Mutations in a nanobody modelled against a Dabb family protein

The target was a Dabb family protein from an unclassified Oceanispirochaeta, possibly a single domain of it. The site comprised a helical stretch, the loop and strand following it, and part of another helix. All structures and changes in binding described here were computed rather than measured.

Target sequence: MVRHIVLFSFNYPLDSNEVQELNSNFDKLPSLIPEVVKYAAGSNMSPENLEKGYQMCYVLDFKDAKDRDTYLVHPHHKAFVESAKPVLKDVLVFDFVPGEV

Starting nanobody sequence: DVQLVESGGGVVQPGGSLRLSCVASGYTLRNLAVGWYRQAPGKEREKVAHINIEGKITYADSAKGRFTISRDESKNTVYLQMNSLRPEDTAAYYCRAVRAEGGRFYWGQGTLVTVSS

Predicted starting complex, target first:
């Protein structure tokens, strides 16, 4: 299993129409792309002030790295990225295999 | 909220056929991506066949040419027609649904398929 973690910082407030639409589009990807086996998303609730400006987190699980790569080049993922570009200030991506150091 | 109930599993000889059914309730099938998965003893669960929210169908290589996924929206039901069954197809078969809105996943409890002579 490969876990794909995405953190977003936005050019707009979290409650803006722009961010709400981006989140709605992201939430649709699991229904469009069958390689996604688990999905969760949420805004930061950590009290430590260590989020470094990132406001939303998305966690996707894939069976393996091949399926993660299929997701990354999928036409629906590419369309999401294009629609997200003007809304996003910054993106952090971190992929790992749970249990491997 | 979405509930899935599979049926149609059983014991069949090699070369035989089975049709699995998955009845969805609590949500319209039209707004669900749906698929069939299987898990043989000691193996990971694997995709067999899938219909995404746009209606695009995909099959695992092991299922191509032998299995057909379909749906009947009037009955809120997804089917897996399995032909030319082999002992390697022996597994628990699960229906999975993914809502278009919110990205939530739902699983049925499964139906057993045994292919043996």
């Amino acid at each position: 299993m490969v876990r794909h973690i995405v953190l977003f910082s936005f050019n707009y407030p979290l409650d803006s129409n722009e961010v709400q639409e981006l989140n709605s589009n992201f939430d649709k990807l699991p229904s469009l792309i069958p390689e996604v086996v688990k999905y969760a998303a949420g805004s930061n609730m950590s009290p430590e002030n260590l989020e470094k400006g990132y406001q939303m987190c998305y966690v996707l699980d894939f069976k393996d790295a091949k399926d993660r790569d299929t997701y990354l080049v999928h036409p629906h993922h590419k369309a999401f990225v294009e629609s997200a570009k003007p809304v996003l200030k910054d993106v952090l991506v971190f992929d790992f295999v749970p249990g491997e150091v | 909220d979405v509930q899935l109930v599979e049926s149609g599993g059983g014991v069949v000889q090699p070369g035989g056929s089975l049709r699995l059914s998955c009845v969805a309730s609590g949500y319209t099938l039209r707004n669900l991506a749906v698929g069939w998965y299987r898990q043989a003893p000691g193996k990971e669960r694997e995709k067999v066949a899938h219909i995404n929210i746009e209606g695009k169908i995909t099959y695992a290589d092991s299922a191509k040419g032998r299995f057909t996924i379909s749906r009947d929206e009037s009955k809120n039901t997804v089917y897996l027609q399995m032909n030319s069954l082999r002992p390697e197809d022996t597994a628990a078969y699960y229906c999975r649904a993914v809502r278009a809105e919110g990205g939530r996943f739902y699983w049925g409890q499964g139906t057993l398929v045994t292919v043996s002579s």

Residues are numbered sequentially along each chain, not by an antibody scheme. Every mutation was in the binder, and each mutant was built from and compared with the running best, initially the starting nanobody.

The first mutant combined N52R in CDR2 with V98G in CDR3. Asn52 had packed against target Leu32 and hydrogen-bonded to its backbone, while Val98 rested on target Pro30 and Ser31. After these mutations, predicted affinity was far lower. No reliable complex emerged; either a crowding arginine or the loss of valine's packing could have been responsible.

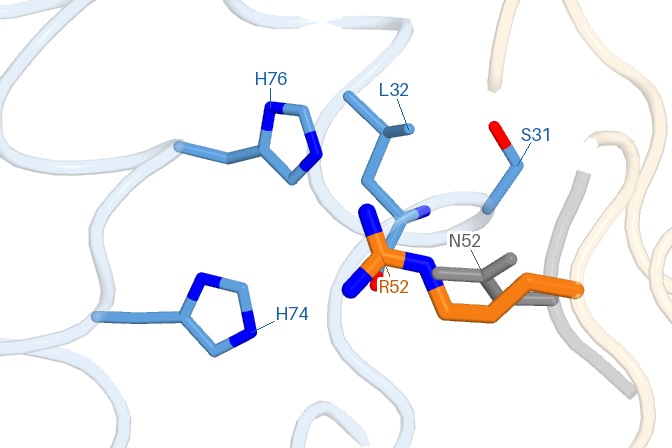
N52R overlaid on the earlier pose near Ser31, Leu32, His74 and His76, with the old side chain gray, the new one orange and target residues blue. These views use one predicted model apiece and draw its polar contacts as dashes; the text follows the consensus of the predictions, so the two can differ.

N31D altered a CDR1 residue without steady target contact, and G102H a CDR3 glycine that grazed target Asp27 and Tyr39. The predicted consequence was strengthened binding, and this mutant became the running best. Asp31 still lacked steady contact and His102 still only grazed the same pair, leaving the gain unexplained.

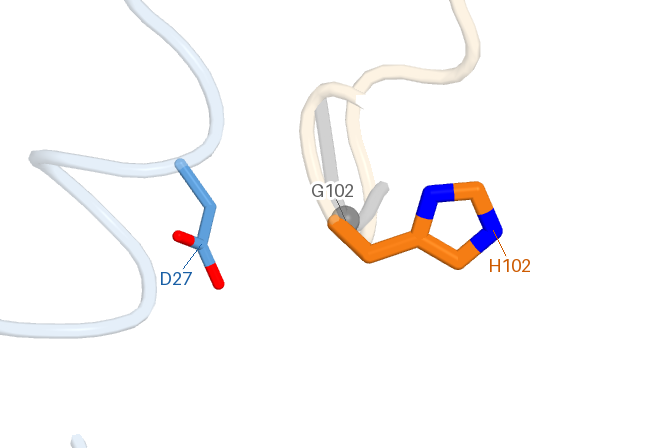
G102H beside target Asp27.

E54D shortened a CDR2 glutamate that lay against target Leu32 and His76 and hydrogen-bonded to the latter. It was predicted to be highly detrimental. The binder had no dependable pose, perhaps because aspartate, though equally charged, could not reach the histidine.

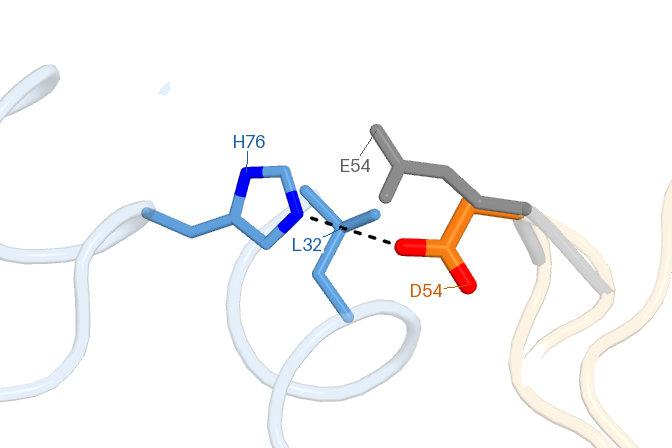
E54D with target Leu32 and His76.

E54H replaced the same glutamate, while R96L replaced a CDR3 arginine hydrogen-bonded to the backbone of target Val36. This mutant was expected to bind much more weakly than the running best. Its placement was uncertain, and both mutations had removed a charged hydrogen-bonding group, so neither could be singled out.

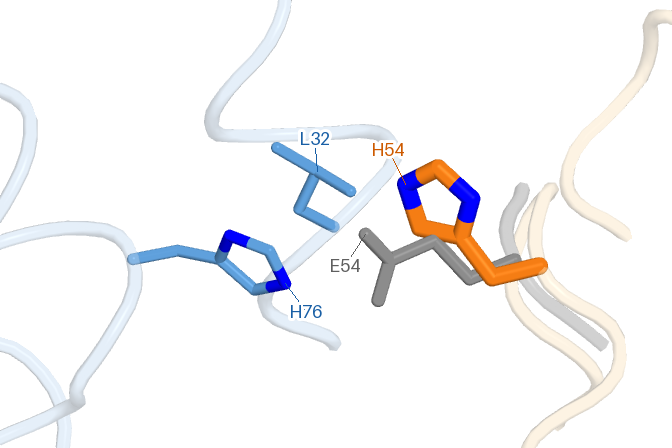
E54H overlaid on the earlier pose, near target Leu32 and His76.

A100L enlarged a CDR3 alanine in marginal contact with target Asp27, Lys28 and Ser31. Once it was introduced, the modelled interaction weakened sharply. No convincing pose remained, suggesting that this polar patch had little room for a bulky hydrophobic group.

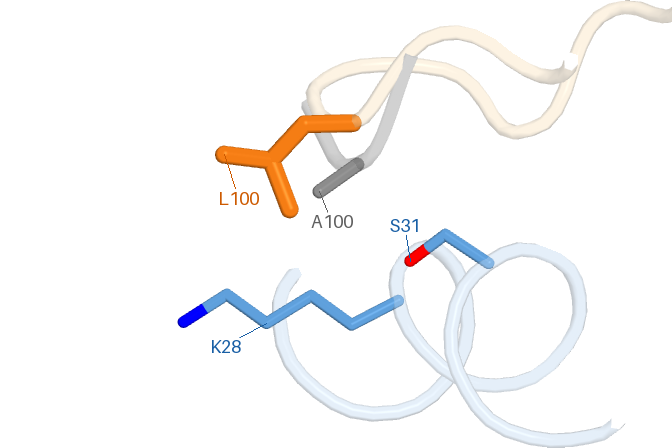
A100L beside target Lys28 and Ser31.

V98I extended the valine on target Pro30 and Ser31, and H102K replaced the histidine at the edge of target Asp27 and Tyr39. Afterwards, computed affinity was much lower. Both new residues kept their predecessors' contacts, which therefore did not account for the loss.

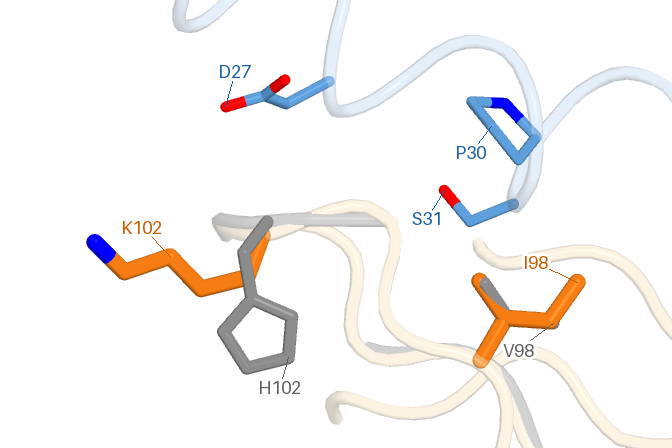
V98I and H102K with target Asp27, Pro30 and Ser31.

H50S and H102A removed two rings, one in CDR2 lying against target Pro34 and the other skirting target Asp27 and Tyr39. The predicted result was greatly weakened binding. The complex could not be modelled with confidence; lost packing on the proline was plausible, but was not tested separately.

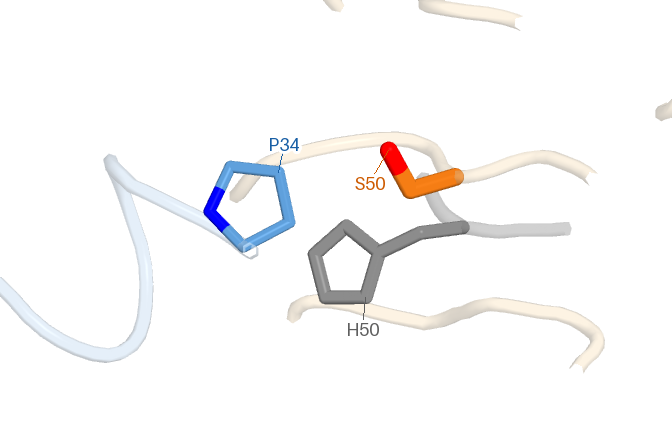
H50S beside target Pro34.

T58D changed a CDR2 threonine that brushed target Pro34, and F105I a CDR3 phenylalanine packed against target Pro30, Val36, Val37 and Lys38. The pair was predicted to be beneficial and was carried forward. Ile105 retained those contacts, while Asp58 lay near the like charge of target Glu35. In the binder framework, Tyr37 gained a hydrogen bond to the backbone of target Pro34, and Glu44 met target Met1 and Lys63. The smaller isoleucine may have let the framework settle closer, although neither mutation was tested alone.

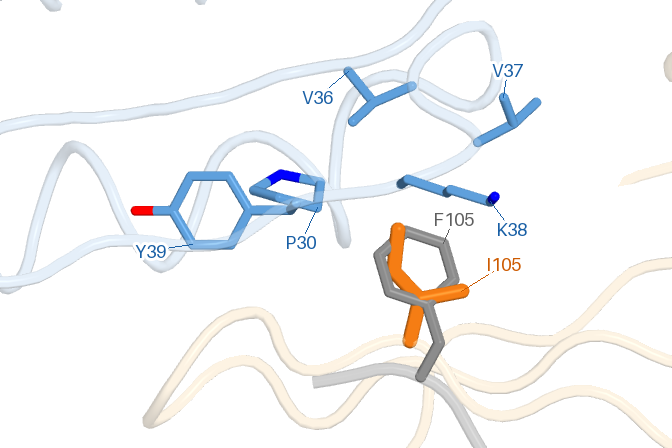
F105I among target Pro30, Val36, Val37, Lys38 and Tyr39.

H102G restored the original glycine in place of the histidine that lightly touched target Asp27 and Tyr39. This mutant was expected to bind more weakly than the running best. Glycine kept those slight contacts, but binder Glu44 left target Lys63, Ile105 left target Val36, and Arg96 lost a hydrogen bond to the backbone of target Pro30. His102 thus appeared to act indirectly, possibly by steadying CDR3.

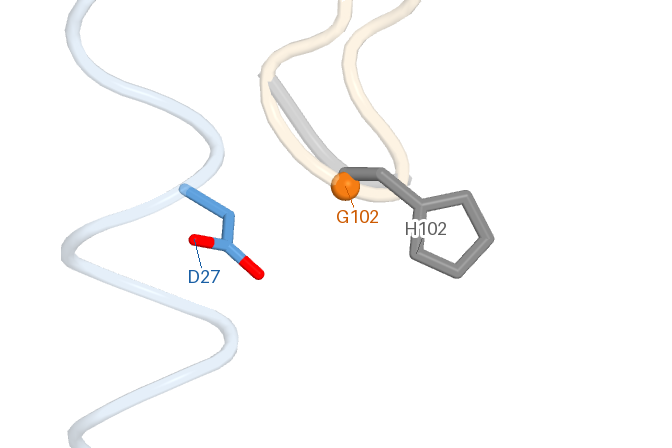
H102G beside target Asp27.

H50I replaced the histidine on target Pro34, and R96F the arginine bonded to the backbone of target Pro30 and Val36. With both introduced, the modelled interaction became far weaker. No pose was credible. Phenylalanine's side chain cannot donate hydrogen bonds to carbonyls, though the loss of His50 may also have mattered.

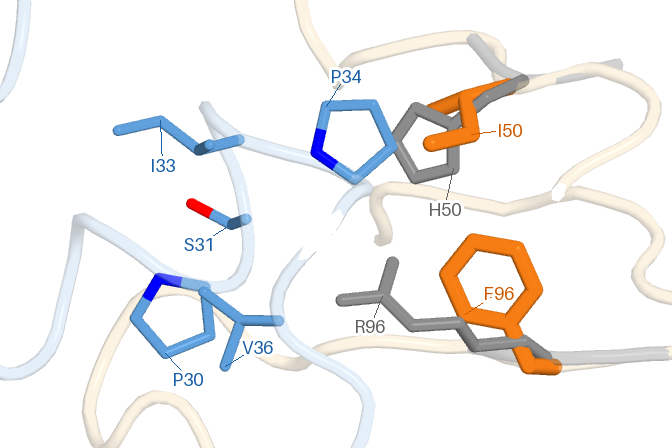
R96F and H50I overlaid on the earlier pose, near target Pro30, Pro34 and Val36.

G103F added a ring to a CDR3 glycine whose backbone hydrogen-bonded to that of target Asp27. After this mutation, predicted affinity fell steeply. The binder could not be placed reliably, probably because the close backbone approach required glycine's small size or conformational freedom.

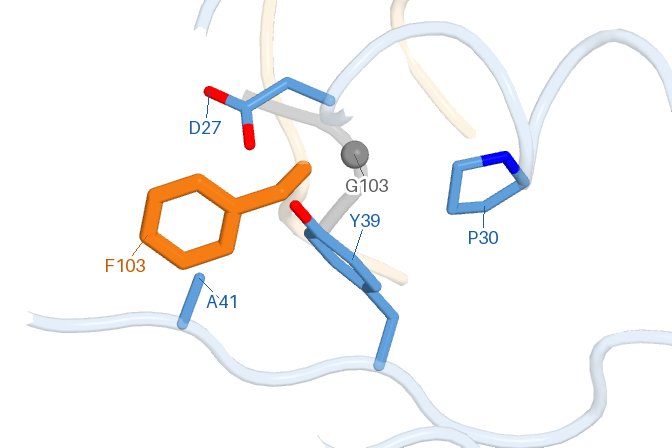
G103F with target Asp27, Pro30 and Tyr39.

H102R and G103L changed both the histidine bordering target Asp27 and Tyr39 and the glycine bonded to Asp27. The computed consequence was severely weakened binding. A well-defined complex was again absent, consistent with a need for glycine at 103, although the arginine may have contributed.

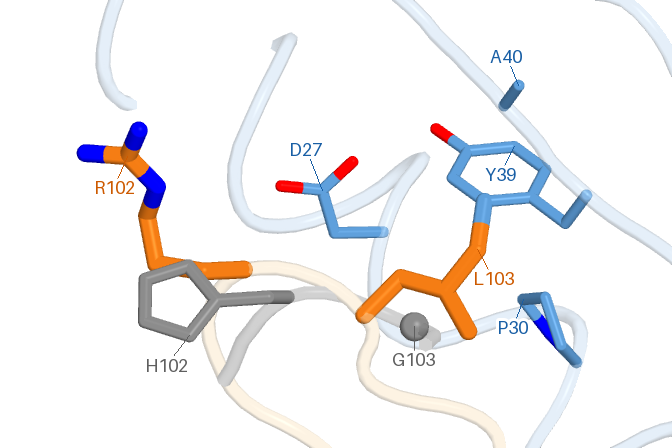
G103L and H102R near target Asp27, Pro30 and Tyr39.

N52A removed the amide bonded to the backbone of target Leu32, while D58N neutralized the aspartate near target Glu35. Together they were predicted to be strongly detrimental. Ala52 merely brushed target Ser31, whereas Asn58 packed against target Pro34. Losing the Leu32 contacts presumably outweighed any relief of charge repulsion.

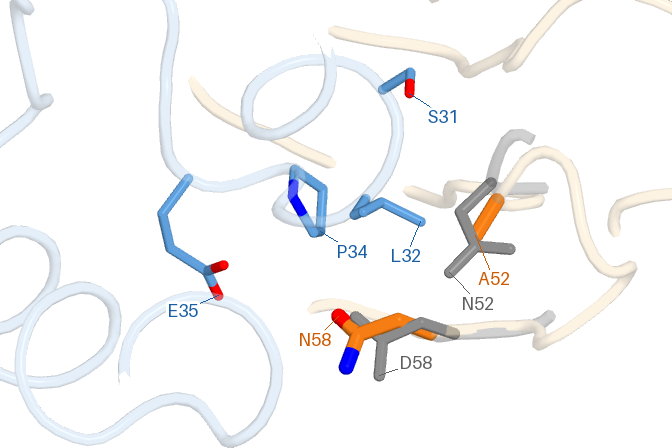
N52A and D58N with target Ser31, Leu32, Pro34 and Glu35.

N52L replaced the asparagine bonded to target Leu32, and V98K the valine on target Pro30 and Ser31. Binding was expected to be far weaker than in the running best. No trustworthy pose was found. Leucine lacks asparagine's hydrogen-bonding amide, and lysine brought length and charge to a packing position; either could have sufficed.

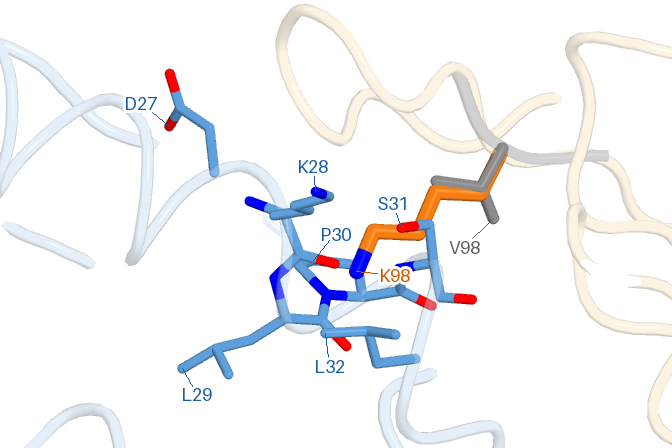
V98K overlaid on the earlier pose, near target Pro30, Ser31 and Leu32.

N52W changed only the asparagine held against target Leu32. Once it was made, the predicted interaction deteriorated greatly. The binding arrangement became uncertain, suggesting that an indole was too large to reproduce the amide's hydrogen bond.

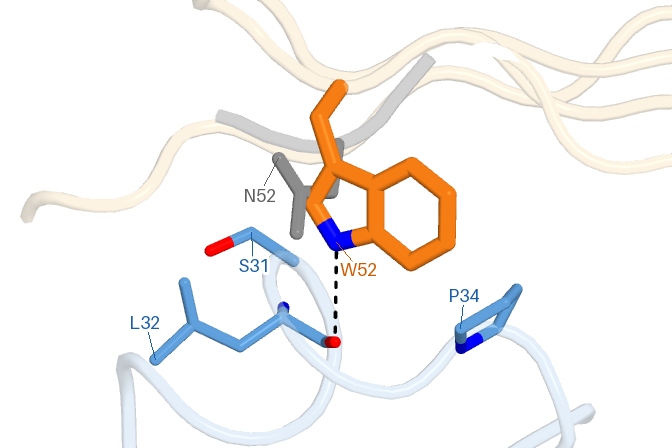
N52W with target Ser31, Leu32 and Pro34.

V98R and A100L enlarged the valine on target Pro30 and Ser31 and the alanine near target Asp27, Lys28 and Ser31. Computed affinity was then far lower. There was no reliable pose, but since A100L alone had done the same, little could be concluded about the arginine.

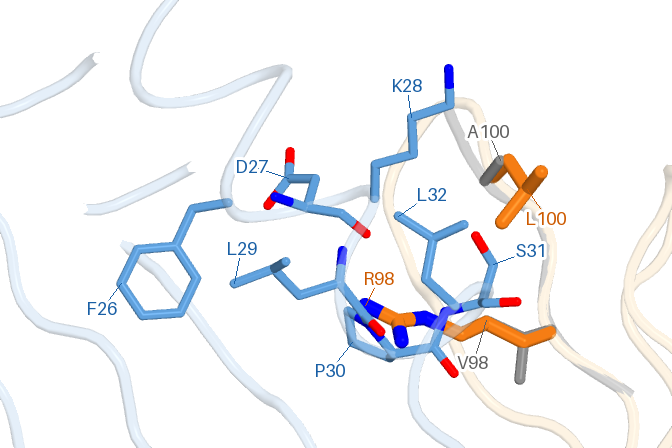
V98R and A100L overlaid on the earlier pose, along target Phe26 to Leu32.

E54F replaced the glutamate that touched target Leu32 and hydrogen-bonded to target His76. The predicted consequence was a large loss of binding. Phe54 still met Leu32, but the His76 bond disappeared, as did the contacts of binder Asn52 with Leu32 and the backbone bond between binder Ile53 and target Ser31. The glutamate apparently helped hold this part of CDR2 in register.

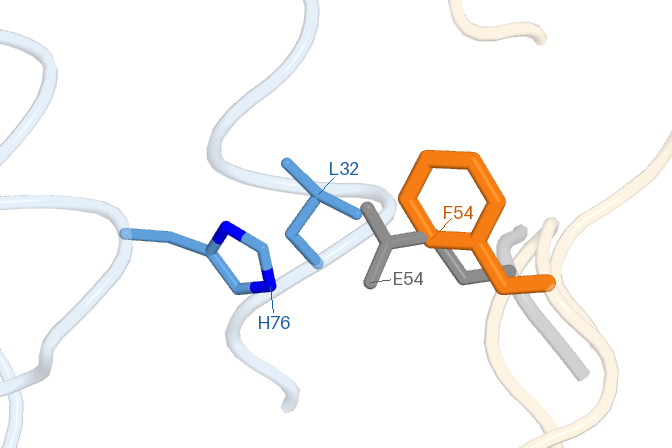
E54F with target Leu32 and His76.

R96K exchanged the arginine bonded to the backbone of target Pro30 and Val36 for another basic residue. It was predicted to improve binding, and the mutant became the running best. Lys96 kept the Val36 bond and engaged the backbone of target Pro34 instead of Pro30. Its compact ammonium group may have fitted the loop's carbonyls better than the broad guanidinium.

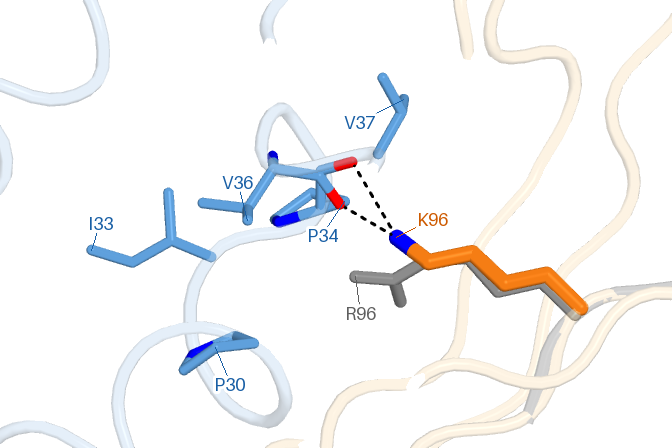
R96K with target Pro30, Pro34 and Val36.

N52R, now alone, replaced the asparagine that packed against and hydrogen-bonded to target Leu32. This mutant was expected to bind far more weakly than the running best. It yielded no dependable pose, indicating that the arginine was disruptive even without V98G, probably through its length.

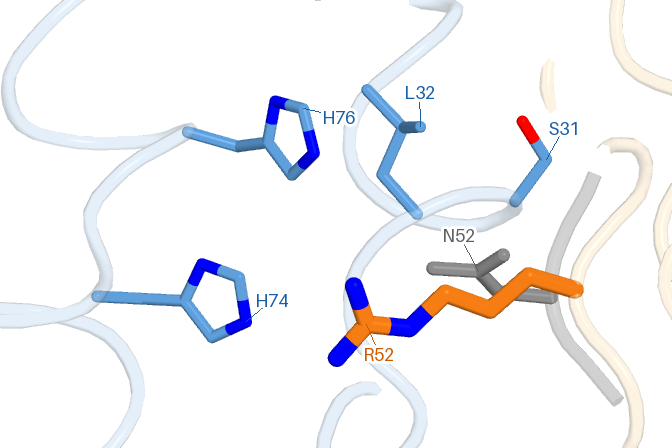
N52R overlaid on the earlier pose, near target Ser31, Leu32, His74 and His76.

The best design overall carried N31D, T58D, R96K, G102H and F105I. It had a confidently modelled interface and was predicted to bind far better than the starting nanobody.

Final nanobody sequence: DVQLVESGGGVVQPGGSLRLSCVASGYTLRDLAVGWYRQAPGKEREKVAHINIEGKIDYADSAKGRFTISRDESKNTVYLQMNSLRPEDTAAYYCKAVRAEHGRIYWGQGTLVTVSS

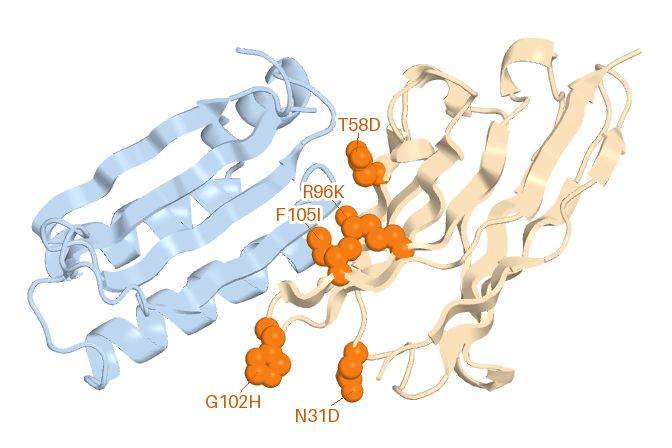
The final complex, with the target pale blue, the binder pale orange and side chains differing from the start as orange spheres.

The predictions favored a binder that met the target's exposed backbone with precisely sized polar groups. In CDR2, this meant asparagine at 52 for the backbone of target Leu32, the backbone of Ile53 for target Ser31, and glutamate at 54 for target His76. In CDR3, it meant lysine at 96 for the backbone of target Pro34 and Val36, glycine at 103 against target Asp27, and a small residue at 100. Histidine was preferred to glycine at 102 despite little direct contact.

Packing came from binder His50 on target Pro34, Val98 on target Pro30 and Ser31, and Ile105 on target Pro30 and Val36 to Lys38, although these positions were only varied alongside others. The binder framework added Tyr37 at target Pro34, Glu44 at target Met1 and Lys63, a salt bridge from Lys47 to target Glu35, and Trp107 on target Val37. The predictions argued against bulk at 52, 100 or 103, against shortening or replacing Glu54, and, less directly, against hydrophobic residues at 96.